# Design review: a minibinder against molybdopterin adenylyltransferase

The target is molybdopterin adenylyltransferase.

Target sequence: MRTAVLTISTSLAAGQGDDASGPLLAQLATDAGCTVELAEVVTDATAAIAARLRDLVADDFAVILTTGGTGFTPDDHTPEATRAIIERDAPGIAEALRAEGLKHKPHAMLTRGVAGLAGRTLIVNFPGSPKALNETFGVLAAVLPHAVGSLRQDHGRRSTGH

Starting binder: MTVRRRDFRDDERVVVTALHMEDDELVGLRFPMTAAEARDVERIKREVAAELGVPPDEVLPPSFRKEDPDGPVVPRERVRVGPDLTSRRRR

Computed backbone of the complex, before any changes:
């Protein structure tokens, strides 16, 4: 499963600190059977996030995982940028991630992260905290091969429209 | 329909963050390189692992950001992305 990891942080993009969440999320995805082809930092700007998501969908990535930009600050735009790209919601994924986070602390209810489908690509938002990634990723890992397999069934081989 | 893919150009410079887990902390190296060099993730992991004295499989997939051409020169340096231990001397 070709996978991209995006860390959403203007401060990290500007060189203020070091990205721990991107490498960790990439490793968690690798352990779940993903082939992580890139892990990069993107600024919080809605247009920048949406443009990068659109490019990766067009490049036929099977999975795009984001970390950061899902909270309540005025600069948190990842869910809005993601909604601009997805064609079909996958709310059960977002619900399961939040439910798993709630087992660890009540702050998990404050995430606005979403999940959805864009063409042949699954996009999933994660919180920015490395601890939250370790606590919740296992929920997605359990279903990821099946979800991607269902999304990428041979529709193109059976298409009559070209 | 032409589909545009946004990649770093080969001569564009990026800053690499390459980390491994040590005693529940993420530690490693930060350093600049060209985007062309950065595409060889396995080489990056091997070289970082050798410098840190760890197996290559312990180095997490590196993360990249664009280097600011107008910003300060980014040195090659060791980094720690965990609890700040500088207020207490290690033994």
């Amino acid at each position: 499963m070709r996978t991209a990891v995006l860390t959403i942080s203007t401060s990290l993009a500007a060189g203020q600190g070091d990205d721990a969440s991107g490498p960790l999320l990439a490793q968690l995805a690798t352990d779940a059977g993903c082939t992580v082809e890139l892990a990069e930092v993107v600024t919080d700007a809605t247009a920048a996030i949406a443009a990068r998501l659109r490019d990766l969908v067009a490049d036929d990535f099977a999975v795009i995982l984001t970390t950061g930009g899902t909270g309540f600050t005025p600069d948190d735009h990842t869910p809005e940028a993601t909604r601009a790209i997805i064609e079909r919601d996958a709310p059960g994924i977002a619900e399961a991630l939040r439910a798993e986070g709630l087992k660890h602390k009540p702050h998990a209810m404050l995430t606005r992260g979403v999940a959805g489908l864009a063409g042949r690509t699954l996009i999933v938002n994660f919180p920015g905290s490395p601890k939250a990634l370790n606590e919740t990723f296992g929920v997605l890992a359990a279903v990821l091969p099946h979800a991607v397999g269902s999304l990428r069934q041979d529709h193109g081989r059976r298409s009559t429209g070209h | 329909m032409t589909v545009r893919r946004r990649d770093f150009r080969d001569d564009e410079r990026v800053v690499v963050t390459a980390l491994h887990m040590e005693d529940d902390e993420l530690v490693g190296l930060r350093f600049p390189m060209t985007a062309a060099e950065a595409r060889d993730v396995e080489r990056i992991k091997r070289e970082v692992a050798a410098e840190l004295g760890v197996p290559p499989d312990e180095v997490l997939p590196p993360s990249f950001r664009k280097e600011d051409p107008d910003g300060p020169v980014v040195p090659r340096e060791r980094v720690r992305v965990g609890p700040d231990l500088t207020s207490r001397r290690r033994r």

All structures and binding outcomes here are computational predictions, and none has been measured.

## Round 1: L26F

Upon L26F, the complex is predicted to form more readily, and this variant becomes the baseline. On the binder's second strand, L26 touches only target A20, whereas F26 also reaches L24 and P130. The larger ring probably covers this nonpolar patch better. The binder also shifts, gaining a backbone hydrogen bond from its T2 to target E37 and a salt bridge from its R4 to target D59, though R4 also nears the like-charged target R2.

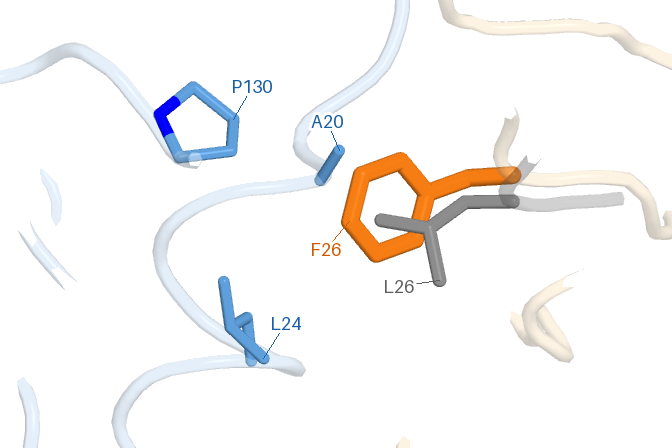
L26F, with the old side chain in gray, the new one in orange and target A20, L24 and P130 in blue. Dashes in these pictures mark polar contacts in a single prediction; only those that persist from model to model count as bonds in the text.

## Round 2: P61L/F64D

The computed verdict on P61L/F64D is strongly detrimental, so the baseline stands. Binder P61, in a loop, rests against target A26 and Q27, while binder F64, on the fourth strand, pairs its backbone with target A39 and V41. The variant cannot be placed reliably. An aspartate near target E40 might be repelled, but neither mutation is isolated.

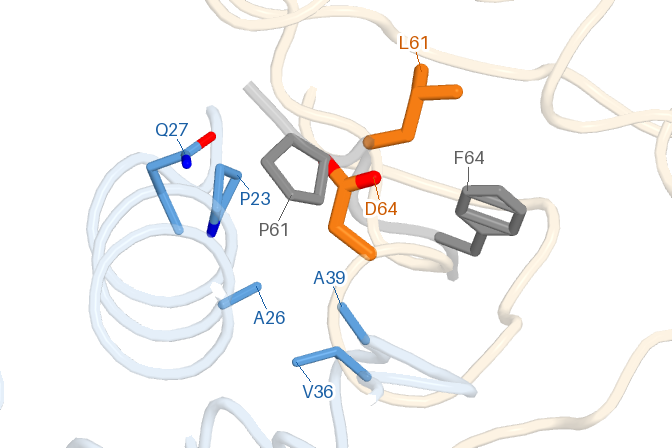
P61L/F64D overlaid on the baseline pose, with target P23, A26, Q27, V36 and A39.

## Round 3: P61W/V79N/V81Y

With P61W/V79N/V81Y, predicted affinity falls far below the baseline, and the variant is dropped. Besides enlarging residue 61, it replaces two fifth-strand valines that touch target D18, with V81 also meeting target A20. No dependable binding mode emerges, so the cause remains open.

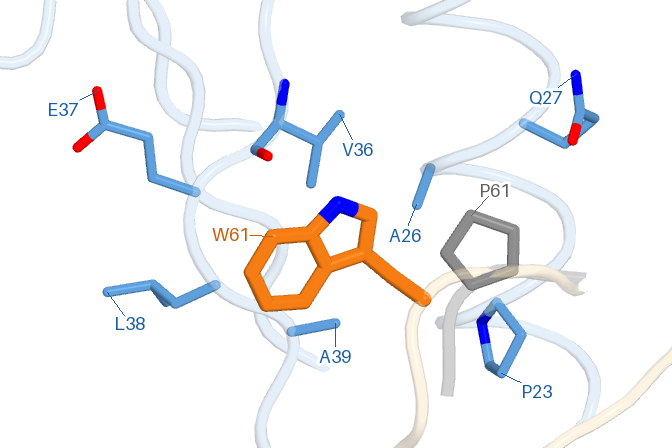
P61W with target P23, A26, Q27 and V36 to A39.

## Round 4: V79K

As a result of V79K, predicted affinity is lost, and valine stays. Both side chains lie against target D18, but the lysine forms no salt bridge with it. A new contact between binder R4 and target L38 does not make up the loss, which the contacts leave unexplained.

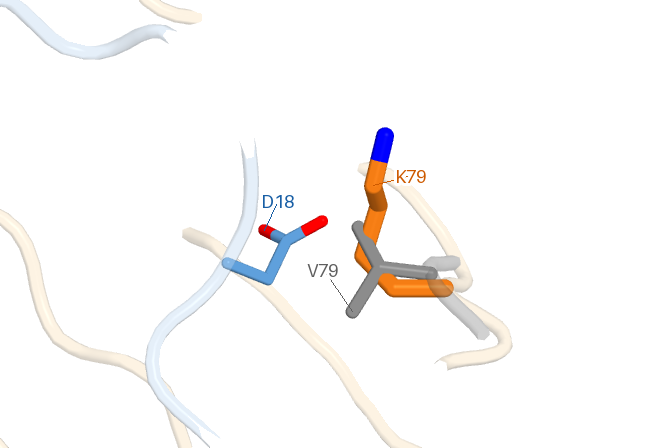
V79K beside target D18.

## Round 5: D7E/V81I/R89K

When D7E/V81I/R89K is modeled, the complex is stabilized, and all three mutations enter the baseline. Binder E7 keeps the loop's salt bridge to target R52 and adds close contact with it, although it now lies near acidic D55 as well as E40. Binder I81 meets target D18 and A20 as valine does, while K89 gives up the arginine's faint contact with target Q16 and G17.

The longer side chains at 7 and 81 may fit more snugly, but neither can be credited alone. The gain comes despite losing the links from binder T2 to target E37 and from binder R6 to target D59.

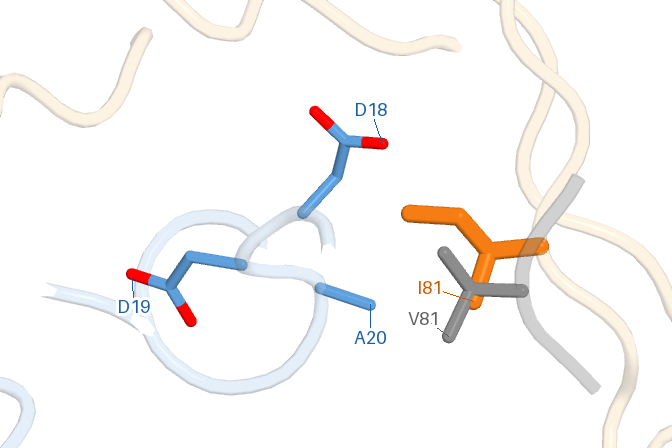
V81I with target D18, D19 and A20.

## Round 6: F26L

Upon the reversion F26L, the complex is predicted to form far less readily, so F26 is kept. Leucine retains target A20 but loses L24 and P130, and the binder shifts. This mirrors round 1 and supports the inference that spanning the whole patch matters.

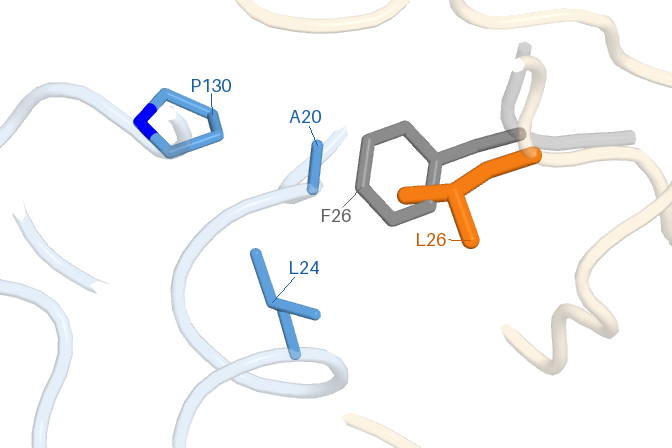
F26L with target A20, L24 and P130.

## Round 7: E7K/L19E/R65K

The modeled verdict on E7K/L19E/R65K is severely detrimental, and the set is discarded. No convincing complex is found. In the baseline, binder E7 pairs with target R52, first-strand L19 touches target A20 and P23, and fourth-strand R65 lies along target A13, G15 and V41. Reversing a charge, burying an acid or shortening the arginine could each contribute.

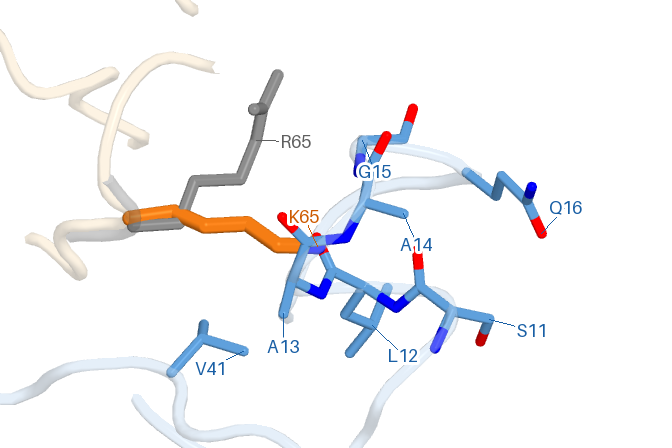
R65K overlaid on the baseline pose, with target S11 to Q16 and V41.

## Round 8: R65Q

With R65Q, predicted affinity drops sharply relative to the baseline, and arginine stays. This mutation alone leaves the binder without a reliable placement. Binder R65 has no salt bridge to the target, so its value may lie in the reach and flat guanidinium group it offers to target A13, G15 and V41.

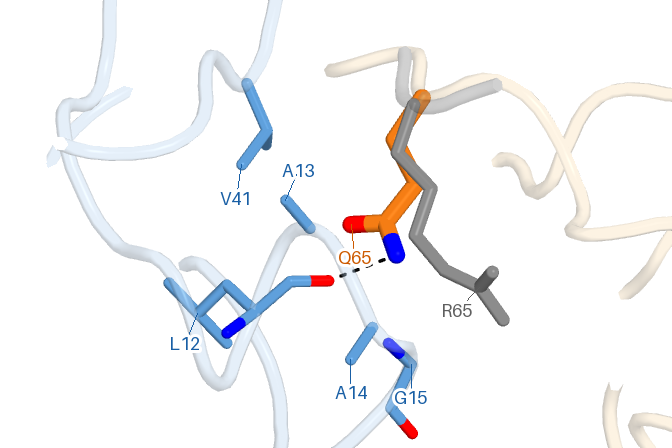
R65Q with target L12 to G15 and V41.

## Round 9: S63Q/R65K

As a result of S63Q/R65K, much predicted affinity is lost, and neither mutation is kept. Binder S63 hydrogen-bonds to target D19 and touches P23, whereas Q63 keeps only P23. Binder K65 merely grazes target G15 and G17.

The binder moves, and its L60 picks up target L24 as its F26 loses it. Binder F64 also loses its backbone bonds to target A39 and V41, suggesting that one or both of the original flanking residues hold the strand in position.

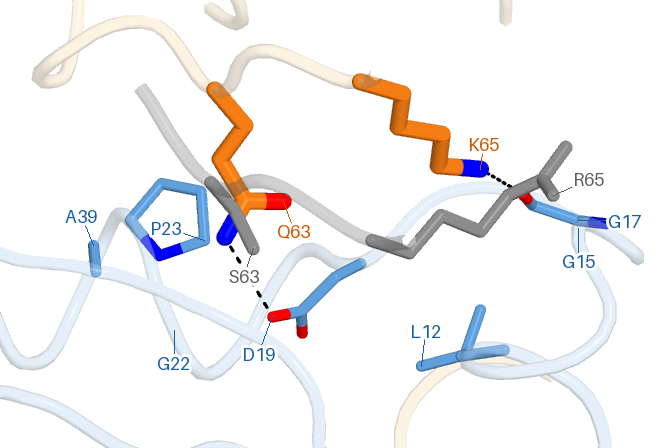
S63Q/R65K with target G15, G17, D19, P23 and A39.

## Round 10: F8H/P61F

When F8H/P61F is modeled, the complex is stabilized, and the pair joins the baseline. Binder F8 only brushes target E40, while H8 hydrogen-bonds to it. Binder F61 keeps target A26, gives up Q27 and extends across V36, E37, L38 and A39. Binder F64 also gains contact with target E40. Both a polar partner for the acid and a broad ring between the target's helix and strand plausibly help, but their shares are unknown.

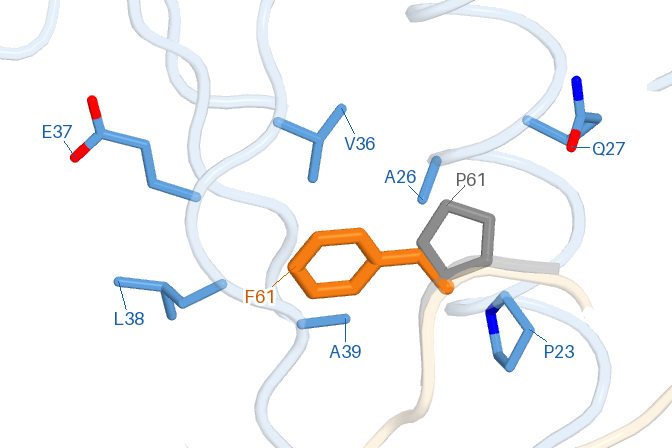
P61F with target P23, A26, Q27 and V36 to A39.

## Round 11: R5Y/L60V/I81Y

Upon R5Y/L60V/I81Y, the complex is expected to form much less readily, leaving the baseline unchanged. Binder R5 has no lasting target contact, but loop residue L60 leans on target P23 and Q27, and I81 on target D18 and A20. Valine may be too short or tyrosine too bulky, though there is no trustworthy pose to check. Y81 also appears in round 3, again with other mutations.

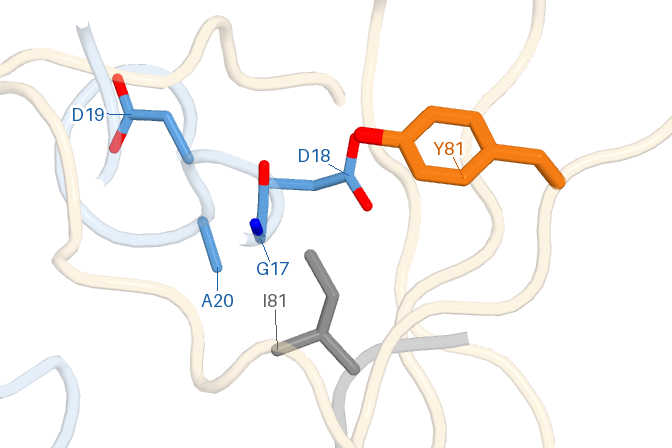
I81Y overlaid on the baseline pose, with target G17 to A20.

## Round 12: R6N/F61V/V79A

The predicted verdict on R6N/F61V/V79A is heavily detrimental, and the variant is set aside. Binder R6 has no stable partner in this baseline, while the other mutations shrink side chains that cover target A26, V36 to A39 and D18. Lost packing is a plausible cause, but the model settles on no clear arrangement.

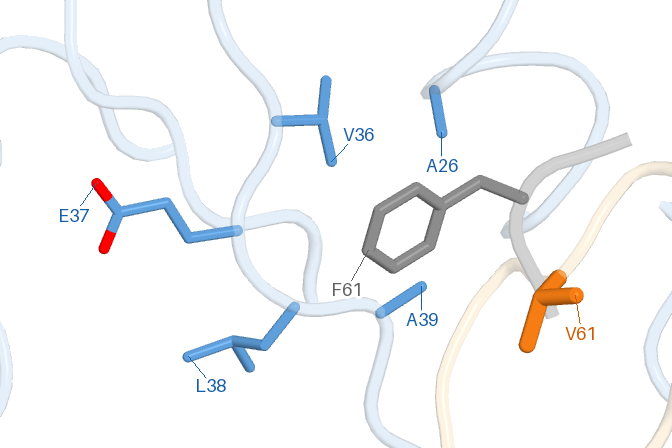
F61V overlaid on the baseline pose, with target A26 and V36 to A39.

## Round 13: H8F/L19Y/F61Y

With H8F/L19Y/F61Y, computed affinity decreases greatly, and the baseline holds. Binder F8 loses the hydrogen bond to target E40. Binder Y19 bonds to the backbone of target D19 and adds contact with P23, while Y61 bonds to the backbone of target E37 and L38 but leaves A26.

The binder shifts, separating its F26, F64 and V79 from their packing partners, target P130, E40 and D18 respectively. The new hydrogen bonds apparently cannot repay these losses.

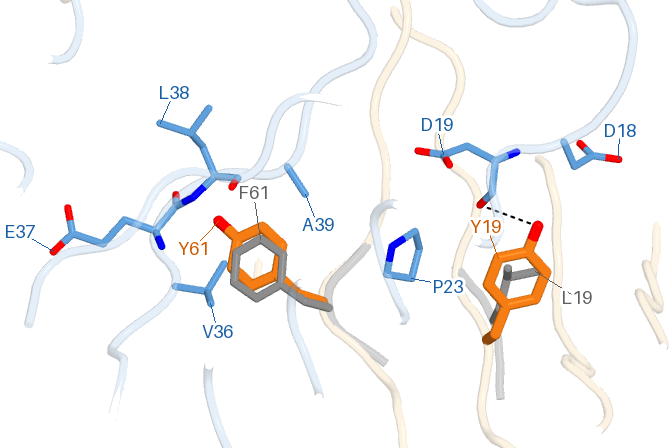
L19Y/F61Y with target D18, D19, P23 and V36 to A39.

## Round 14: R6D/P62A

As a result of R6D/P62A, a large amount of predicted affinity is lost, and both are dropped. The variant has no credible placement, which the contacts do not explain: binder R6 has no steady partner and P62 only skims target A39. Proline may shape the loop before the fourth strand, or D6 may be repelled by target D55 and D59.

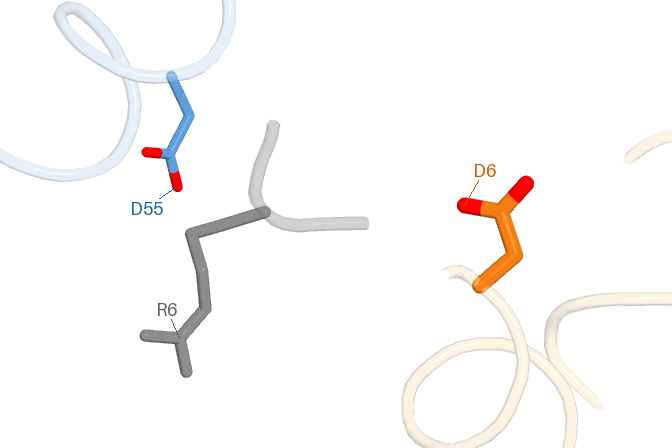
R6D overlaid on the baseline pose, with target D55.

## Round 15: R30I/F61A

When R30I/F61A is modeled, the complex is destabilized, so the pair is not kept. On the binder's third strand, I30 still touches target D18 but loses the arginine's salt bridge. Binder A61 loses the ring's spread over target V36 to A39 and hardly reaches P23, A26 and Q27.

Target D18 loses binder V79 but gains a hydrogen bond from S87 and a salt bridge from K89, and binder R6 meets target D59. These new contacts may cushion the loss.

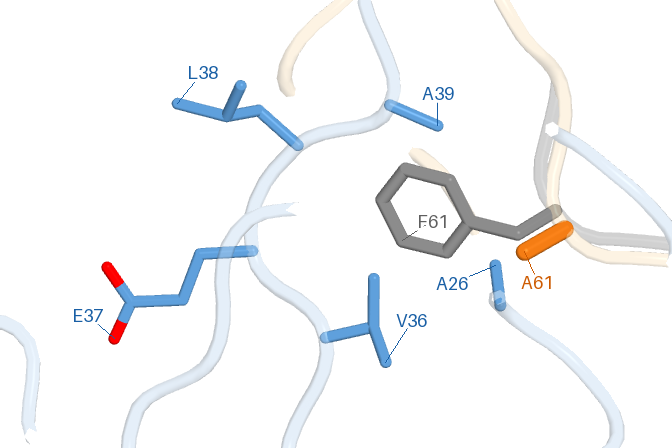
F61A with target A26 and V36 to A39.

## Round 16: F64M

Upon F64M, the complex is predicted to form about as readily, and the baseline keeps F64. Methionine preserves the backbone bonds to target A39 and V41 and the contact with E40, losing only the packing against A39. Binder T17 gains a hydrogen bond to target D18. The aromatic ring appears dispensable here.

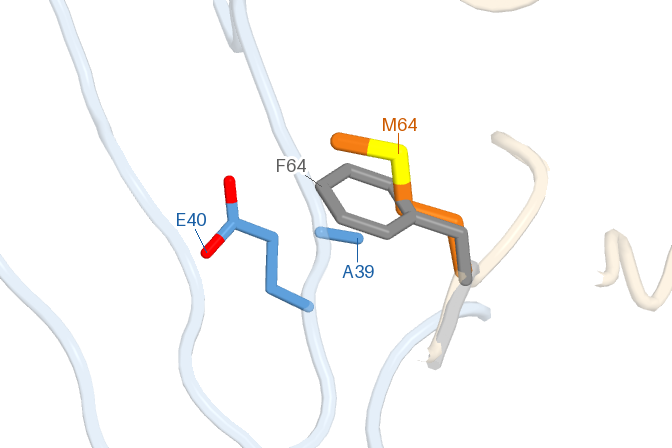
F64M with target A39 and E40.

## Round 17: F64I

The computed verdict on F64I is inconsequential, and F64 again stays. Isoleucine keeps the same backbone bonds and contact with target E40 as methionine does. Three differently shaped hydrophobic residues fare alike, suggesting that this position works mainly through its backbone.

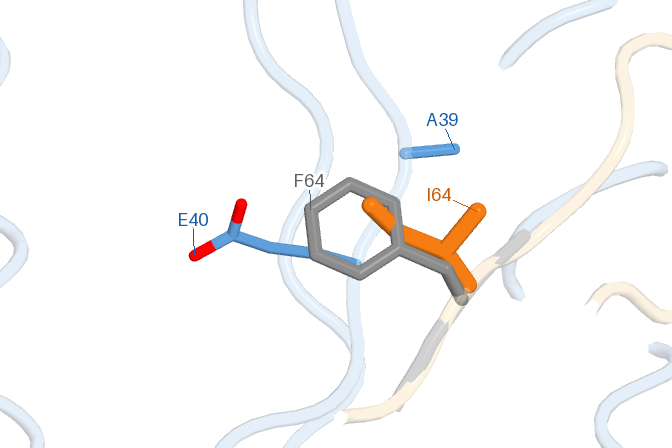
F64I with target A39 and E40.

## The resulting design

The best design is the baseline from round 10. It carries D7E/F8H/L26F/P61F/V81I/R89K, has a confidently modeled interface and is predicted to bind far better than the starting binder.

Final sequence: MTVRRREHRDDERVVVTALHMEDDEFVGLRFPMTAAEARDVERIKREVAAELGVPPDEVLFPSFRKEDPDGPVVPRERVRIGPDLTSRKRR

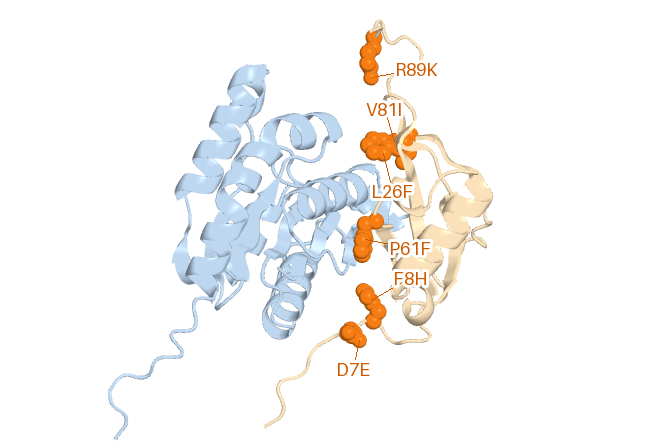
The whole final complex, with the target in pale blue, the binder in pale orange and the mutated side chains as orange spheres.

## What this target wants from a binder

The predictions favor a binder strand that pairs through residue 64 with target A39 and V41, and phenylalanine, methionine and isoleucine all serve there. Beside it, they favor R65 against target A13, G15 and V41, and probably a small hydrogen-bonding S63 at target D19. They also favor phenylalanine at 26, spanning target A20, L24 and P130, and at 61, covering target A26 and V36 to A39. Around target D18, the preferred binder has R30 for a salt bridge, with aliphatic V79 and I81, while its H8 partners target E40. Single mutations support F26, R65 and V79, whereas the other preferences rest on combined changes.

The predictions argue against leucine at 26, glutamine at 65 and lysine at 79. With less certainty about the individual causes, they also disfavor small residues at 61, acids at 6, 19 or 64, tyrosine at 81 and replacing P62. Added hydrogen bonds are not favored when they come at the cost of the existing packing.